Engineer: The target is a DUF3489 domain-containing protein from Alphaproteobacteria, with this sequence: MSTTESTSSVRPKPSSKLGIVLALLEKPQGASLAELVEVTGWLPHTTRAALTSLRKRGCAVVSEKAEGGGASVYRVRAEAA

The starting minibinder is: QRIRRYGNLFEIFFDWKGMPNIIAYIILEKDGVLFDAKNYYLIERYYSEKEQDEMIDYAKDLLIYRFGVPF

The two are predicted to dock like this:
């Protein structure tokens, strides 16, 4: 088994739950907190902690308030520019 | 504030934004970090999503500062 490159930013492994969260946030539609909770099985506030972990790792996690004041939708803003 | 460590579990006692005696629990696992707090529903009731994120960051920063914990 060969080692994959690890010199990019502190991106979590795709197979980890944090990596799964990041993958969902990278989708154009993003994800609500409830969707992230369902995928991970974490408590809601643990799921918030995952978002803060991604931010500390350099991911541009942003939130947008849903229309009508519903749950916020989270996603990663493209960082290439 | 006061921090107790039980293996990969950290129990953190602190006051935050006028709420005394917060007890947070941070568990380091190989694929992530679990976060909980005693009576988290009170924090949810009185603080916005942004303030909740700030509290979580504060608790994590205490561990980074005290123990060098990577997040």

Analyst: All structures and outcomes here come from computation, not from experiment.

Engineer: Could changing the binder's Tyr40 to His and Glu49 to Asn weaken the interaction with the target?

Analyst: Yes, it is predicted to weaken it. The first helix gets a smaller ring and the second loses a negative charge. Neither design has a reliable placement on the target, so contacts cannot explain the result. The starting design remains the parent sequence.

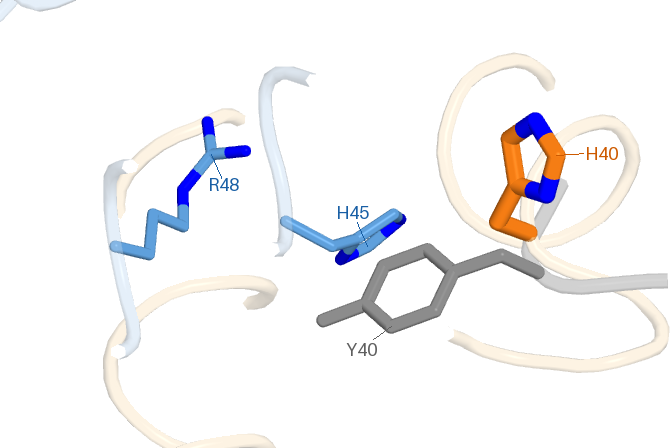
Binder Tyr40 to His, with the old side chain gray, the new one orange, and target His45 and Arg48 blue. In every panel, a dashed line is a polar contact in that particular model; the text goes by what most predictions agree on, which may be fewer bonds.

Engineer: If the parent sequence acquires Phe35 to Ser and Asp57 to Tyr, which direction would binding move?

Analyst: Downward, by prediction. The fourth strand gives up a hydrophobic ring, while the second helix gains a ring in place of an acid. How either design sits on the target is uncertain.

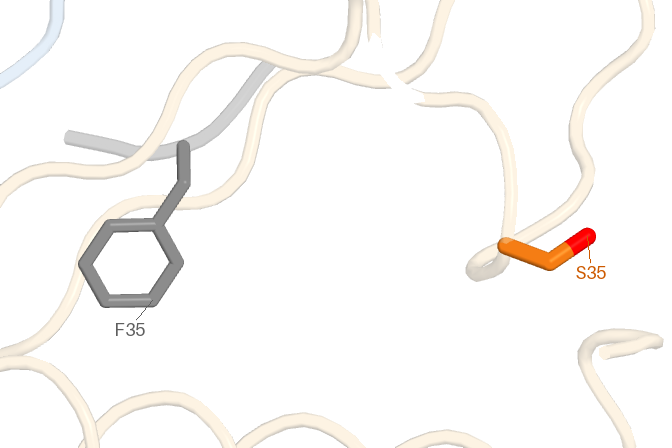
Binder Phe35 to Ser, with the old binder laid onto the new pose.

Engineer: Would Asp53 to Glu with Asp57 to Tyr leave the binder binding any differently from the parent sequence?

Analyst: Yes, it is expected to bind more weakly. In the second helix, one acid grows longer and another becomes aromatic. Both variants containing Tyr57 fare worse, but neither isolates it or offers dependable contacts.

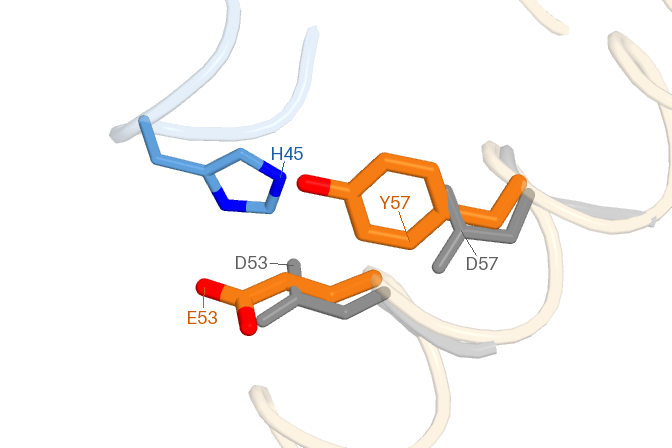
Binder Asp53 to Glu and Asp57 to Tyr with target His45, the old binder superimposed on the new pose.

Engineer: Does the variant with Glu44 to Arg and Glu49 to Ala show enhanced affinity over the parent sequence?

Analyst: No, predicted affinity is diminished. Reversing a charge in the first helix and removing one in the second makes the binder more positive, though where those side chains meet the target, if at all, is unresolved.

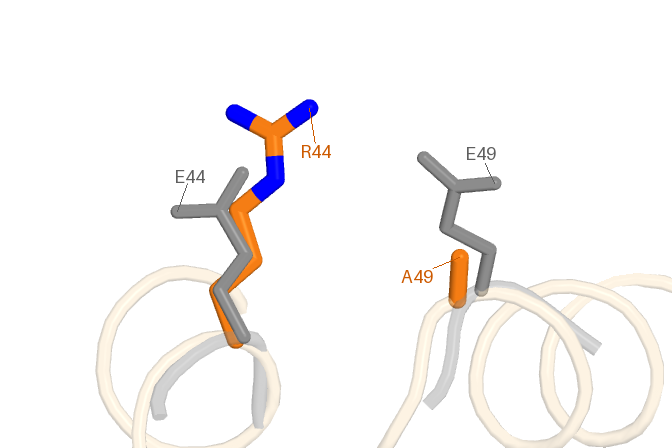
Binder Glu49 to Ala and Glu44 to Arg, with the old binder overlaid on the new pose.

Engineer: Is the variant with Asp61 to Met and Phe71 to Ile predicted to bind more strongly?

Analyst: No, it is predicted to bind more weakly. An acid in the second helix turns hydrophobic, and the final loop residue loses its ring. No trustworthy arrangement emerges to explain the decline.

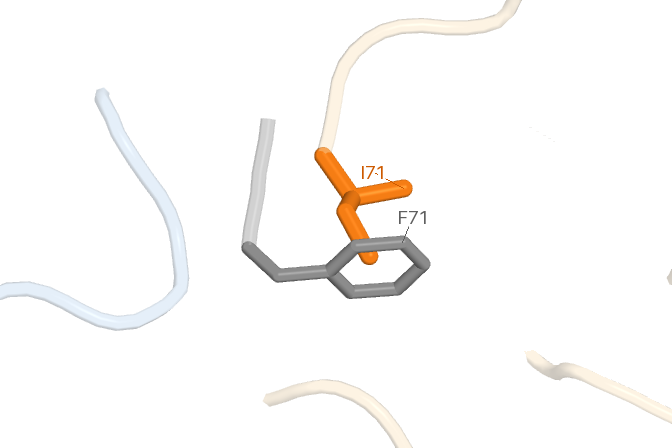
Binder Phe71 to Ile, with the old binder laid onto the new pose.

Engineer: Could Glu49 to Asp with Phe71 to Tyr weaken the interaction?

Analyst: Yes, the modelled interaction weakens. Both changes are conservative, shortening a helical acid and adding a hydroxyl to the terminal ring. The binder's position is still too uncertain to suggest a cause.

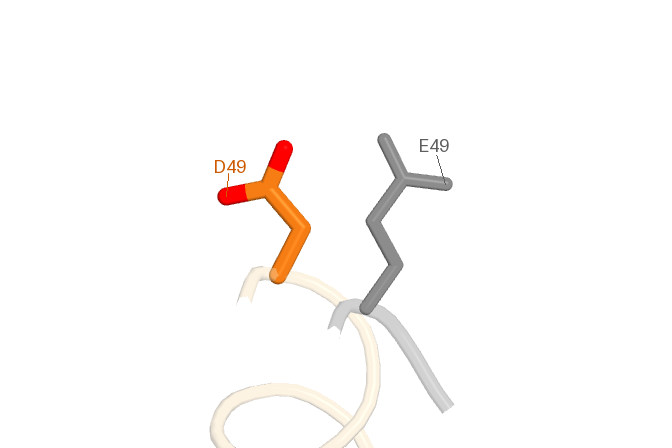
Binder Glu49 to Asp, with the old binder superimposed on the new pose.

Engineer: Suppose the parent sequence acquires Asp31 to Thr and Glu49 to Gln. Which way would binding move?

Analyst: Downward is the prediction. Neutral polar groups replace acids in a loop and the second helix, again without reliable contacts to interpret. None of the changes so far is kept.

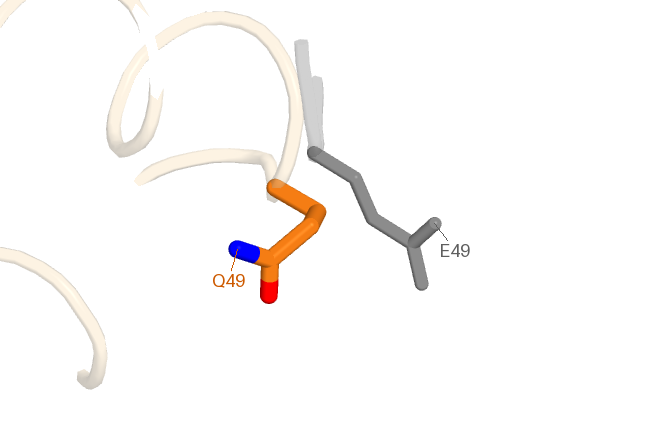
Binder Glu49 to Gln, with the old binder overlaid on the new pose.

Engineer: Would Lys60 to Met with Pro70 to His make the binder bind any differently?

Analyst: Yes, it is predicted to bind far more strongly, and it now takes a well-defined position. Met60, in the second helix, rests against the target's helical Ala49, Thr52, Ser53 and Lys56. Plausibly, a flexible, uncharged chain fits this patch, whereas lysine would bring positive charge close to target Lys56. His70, in a binder loop, makes no lasting target contact, but removing proline could let that loop rearrange, so the credit cannot be divided. Both changes enter the parent sequence.

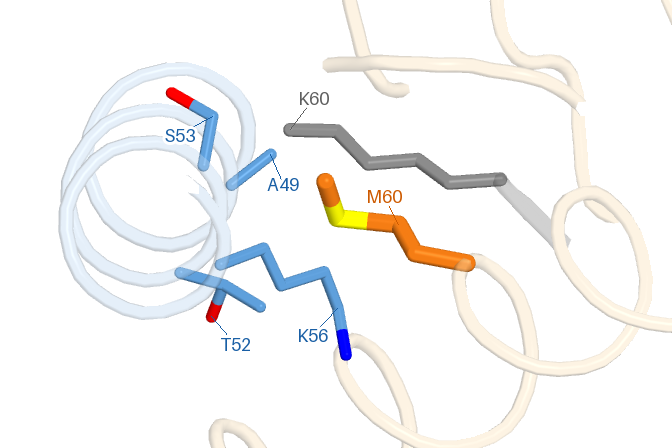
Binder Lys60 to Met with target Ala49, Thr52, Ser53 and Lys56.

Engineer: Does the variant with Asp36 to Ile and Asp53 to Glu show enhanced affinity over this parent sequence?

Analyst: No, computed affinity is diminished. Asp36, in the binder's fourth strand, lies against target His45 and hydrogen-bonds to it. Isoleucine's side chain cannot form that bond and only grazes the histidine. Binder Glu53 retains the aspartate's salt bridge to target Arg48 and hydrogen bond to target Tyr74. That makes position 36 the likelier cause, although packing also shifts elsewhere.

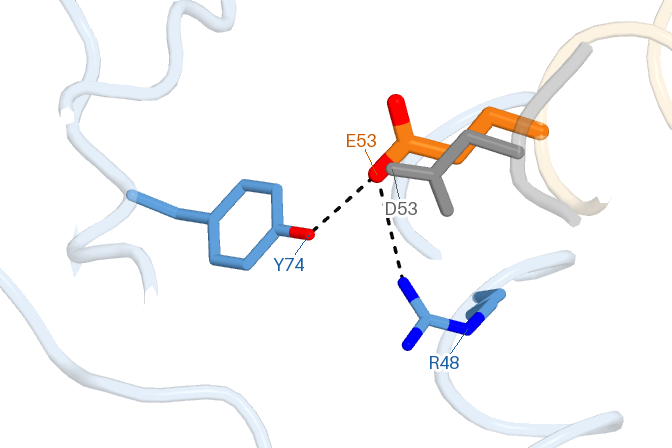
Binder Asp53 to Glu with target Arg48 and Tyr74.

Engineer: Is the variant with Val33 to Ile and Gln52 to Gly predicted to bind more strongly?

Analyst: No, the prediction is far weaker binding. In the fourth strand, Ile33 touches target Ala49 as valine does. Glycine, however, loses the glutamine's contact with target Arg48, and binder Asp36 stops packing against target His45. Glycine may also loosen the second helix, which could explain so large a drop.

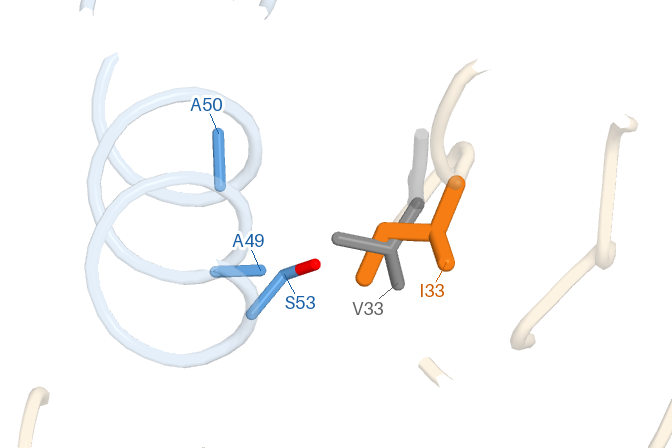
Binder Val33 to Ile with target Ala49, Ala50 and Ser53.

Engineer: Could Lys38 to Glu with Met60 to Ile weaken the interaction?

Analyst: Yes, it is expected to weaken it. Binder loop position 38 has no stable target contact with either charge. Ile60 reaches target Thr52 but loses methionine's contacts with target Ala49, Ser53 and Lys56. The shorter, branched chain seems unable to span that patch, and new packing between binder Asp53 and target Tyr74 apparently does not compensate.

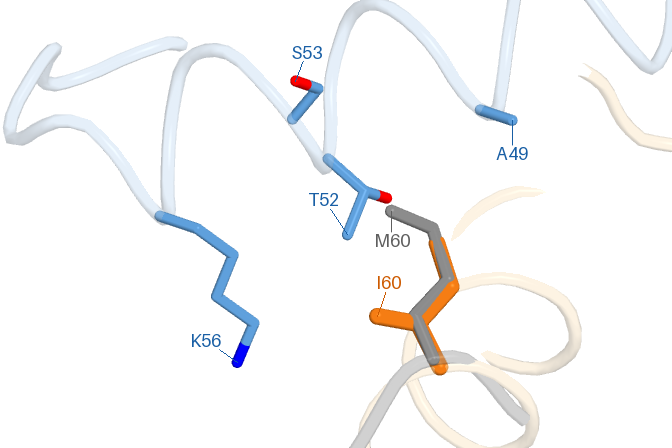
Binder Met60 to Ile with target Ala49, Thr52, Ser53 and Lys56.

Engineer: If the parent sequence acquires Phe35 to Thr and Asp61 to Tyr, where would binding go?

Analyst: Sharply downward in the prediction, with no reliable placement left. In the parent sequence, Phe35 sits against target His45 and Ala49 and has a backbone hydrogen bond with target Thr46, while Asp61 forms a salt bridge with target Lys56. Threonine offers much less hydrophobic surface and tyrosine lacks the charge, so either change could be responsible.

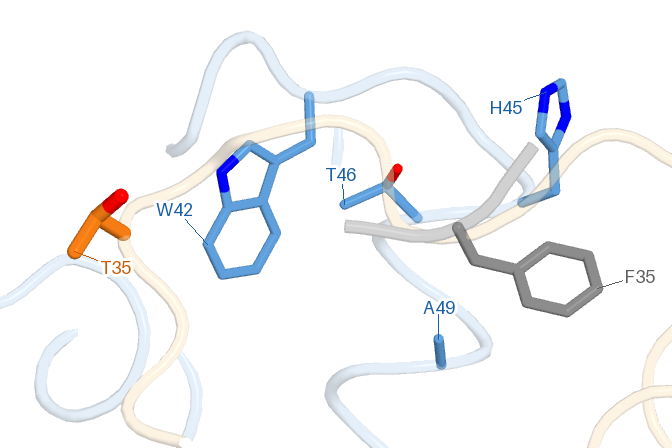
Binder Phe35 to Thr with target Trp42, His45, Thr46 and Ala49, the variant laid onto the earlier design's pose.

Engineer: Would Gln52 to Trp with Asp53 to Gly leave binding any different?

Analyst: Yes, modelled binding is far weaker, and the binder's position becomes uncertain. In the parent sequence these helical neighbours both engage target Arg48, Gln52 by packing and Asp53 by a salt bridge, and Asp53 also hydrogen-bonds to target Tyr74. Glycine removes the acid, and the bulky tryptophan may crowd the arginine.

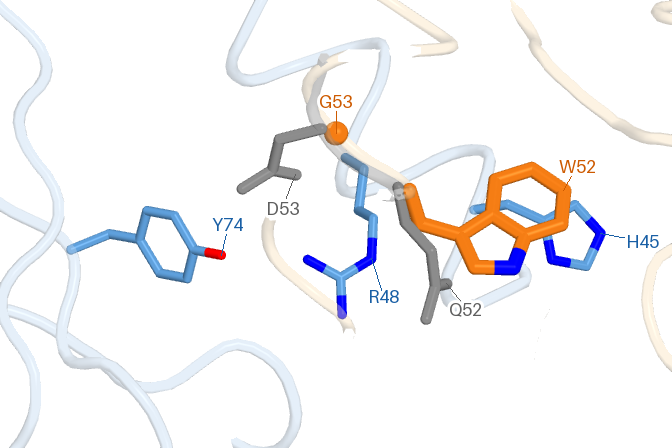
Binder Asp53 to Gly and Gln52 to Trp with target His45, Arg48 and Tyr74, the variant overlaid on the earlier design's pose.

Engineer: Does the variant with Ile23 to Thr and Asp57 to Glu show enhanced affinity?

Analyst: Yes, predicted affinity is enhanced. Glu57, in the second helix, preserves the contact with target Thr52 and the salt bridge with target Lys56. It also lies against that lysine, while binder Met60 ceases to. The extra methylene may suit lysine's long hydrocarbon stem. Binder position 23, in the third strand, has no persistent target contact before or after, though an indirect contribution is possible. Both changes join the parent sequence.

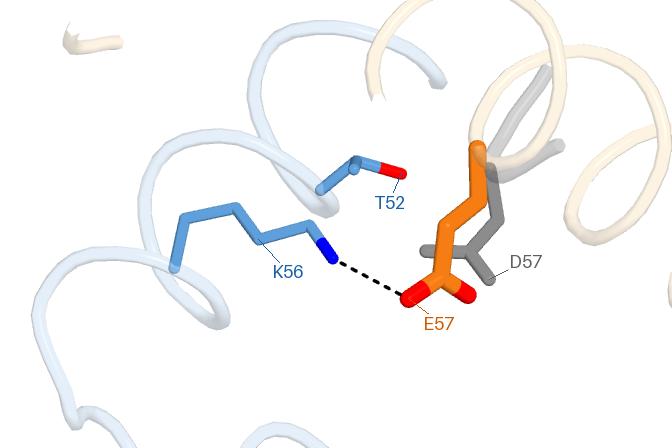
Binder Asp57 to Glu with target Thr52 and Lys56.

Engineer: Is the variant with Gln52 to Tyr and Phe71 to Trp predicted to bind more strongly?

Analyst: No, it is predicted to bind far more weakly, without a dependable arrangement. In the parent sequence, Gln52 leans on target Arg48, while Phe71 touches target Ser53 and makes backbone hydrogen bonds with target Ser53 and Arg57. Both replacements are larger, so crowding at either site is a possible cause.

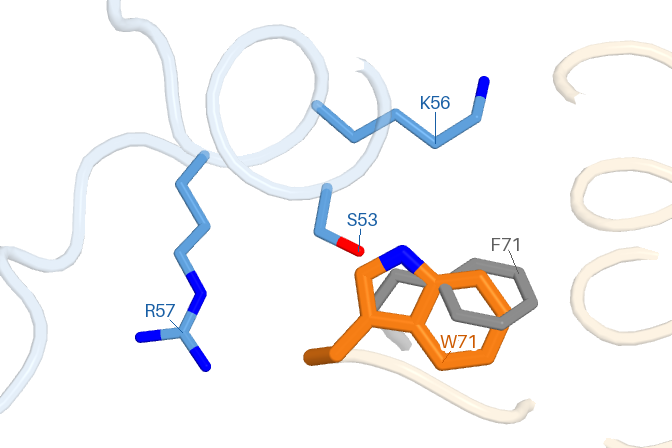
Binder Phe71 to Trp with target Ser53, Lys56 and Arg57.

Engineer: Could Arg2 to Ile with Ile27 to Glu weaken the interaction?

Analyst: Yes, the computed interaction weakens, and the contacts do not explain why. These positions, in the first and third strands, have no consistent target contact in either design, and binder Glu57 even gains a salt bridge with target Arg55. Putting a charge in place of Ile27 might disturb the binder's own fold.

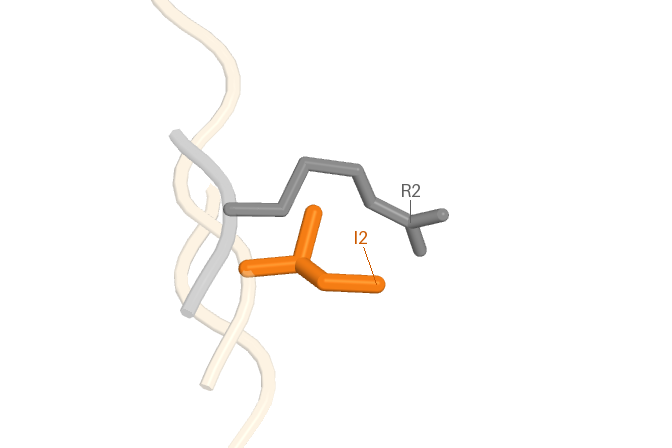
A close-up of binder Arg2 to Ile.

Engineer: If the parent sequence acquires Asp61 to Tyr and Phe71 to Ser, which direction would binding move?

Analyst: Steeply downward, by prediction, and the binder can no longer be placed with confidence. Tyr61 removes an acid that pairs with target Lys56, and Ser71 removes the ring from a residue that touches target Ser53. Both variants containing Tyr61 lose their placement, which suggests the acid matters, but each carries another interface change.

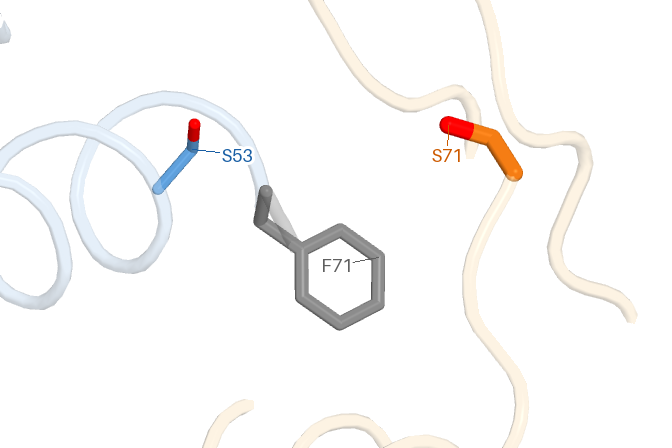
Binder Phe71 to Ser with target Ser53, the variant superimposed on the earlier design's pose.

Engineer: Would Glu57 to Asp with Phe71 to Val leave the binder binding any differently?

Analyst: No, predicted binding is essentially the same. Binder Asp57 keeps the contact with target Thr52 and the salt bridge to target Lys56, but no longer packs against that lysine. Binder Val71 now does, retaining the backbone hydrogen bond with target Ser53 while losing the packing there and the bond with target Arg57. Elsewhere, gains such as a salt bridge from binder Asp53 to target Arg55 may offset losses such as binder Val33's contact with target Ala49. The parent sequence stays as it is.

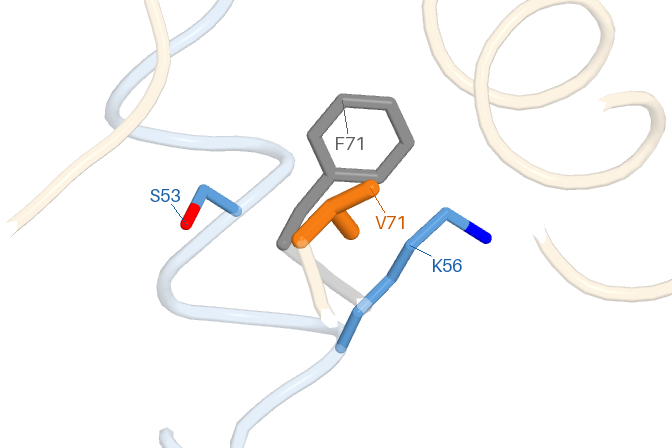
Binder Phe71 to Val with target Ser53 and Lys56.

Engineer: Which design comes out best overall?

Analyst: The one carrying Ile23 to Thr, Asp57 to Glu, Lys60 to Met and Pro70 to His. It has a confidently modelled interface and is predicted to bind far better than the start. Its sequence is: QRIRRYGNLFEIFFDWKGMPNITAYIILEKDGVLFDAKNYYLIERYYSEKEQDEMIEYAMDLLIYRFGVHF

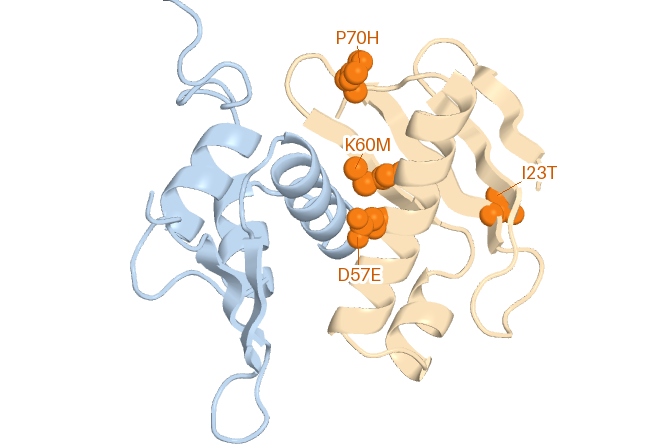
The whole final complex, with the target pale blue, the binder pale orange, and side chains that differ from the start as orange spheres.

Engineer: What does this target want from a binder?

Analyst: The predictions favor hydrophobic packing flanked by acids. At the centre, binder Val33, Phe35, Ile56 and Met60 gather around target Ala49, and position 60 seems best served by a long, flexible, uncharged chain.

On one side, binder Glu49 and Asp53 pair with target Arg48 and hydrogen-bond to target Ser72 and Tyr74, respectively, with binder Gln52 resting against the arginine. Target His45 takes a hydrogen bond from binder Asp36 and aromatic packing from binder Phe35 and Tyr40. On the other side, target Lys56 meets the binder's acidic Glu57 and Asp61 and hydrophobic Ile64. Binder position 71 adds backbone hydrogen bonding and packing, with phenylalanine or, alongside Asp57, valine.

Because the changes come in pairs, the cautions are inferences. The predictions favor avoiding lysine or isoleucine at binder position 60, glycine or large rings at 52, small polar residues at 35, tryptophan or serine at 71, and loss of the acids at 36, 53 and 61.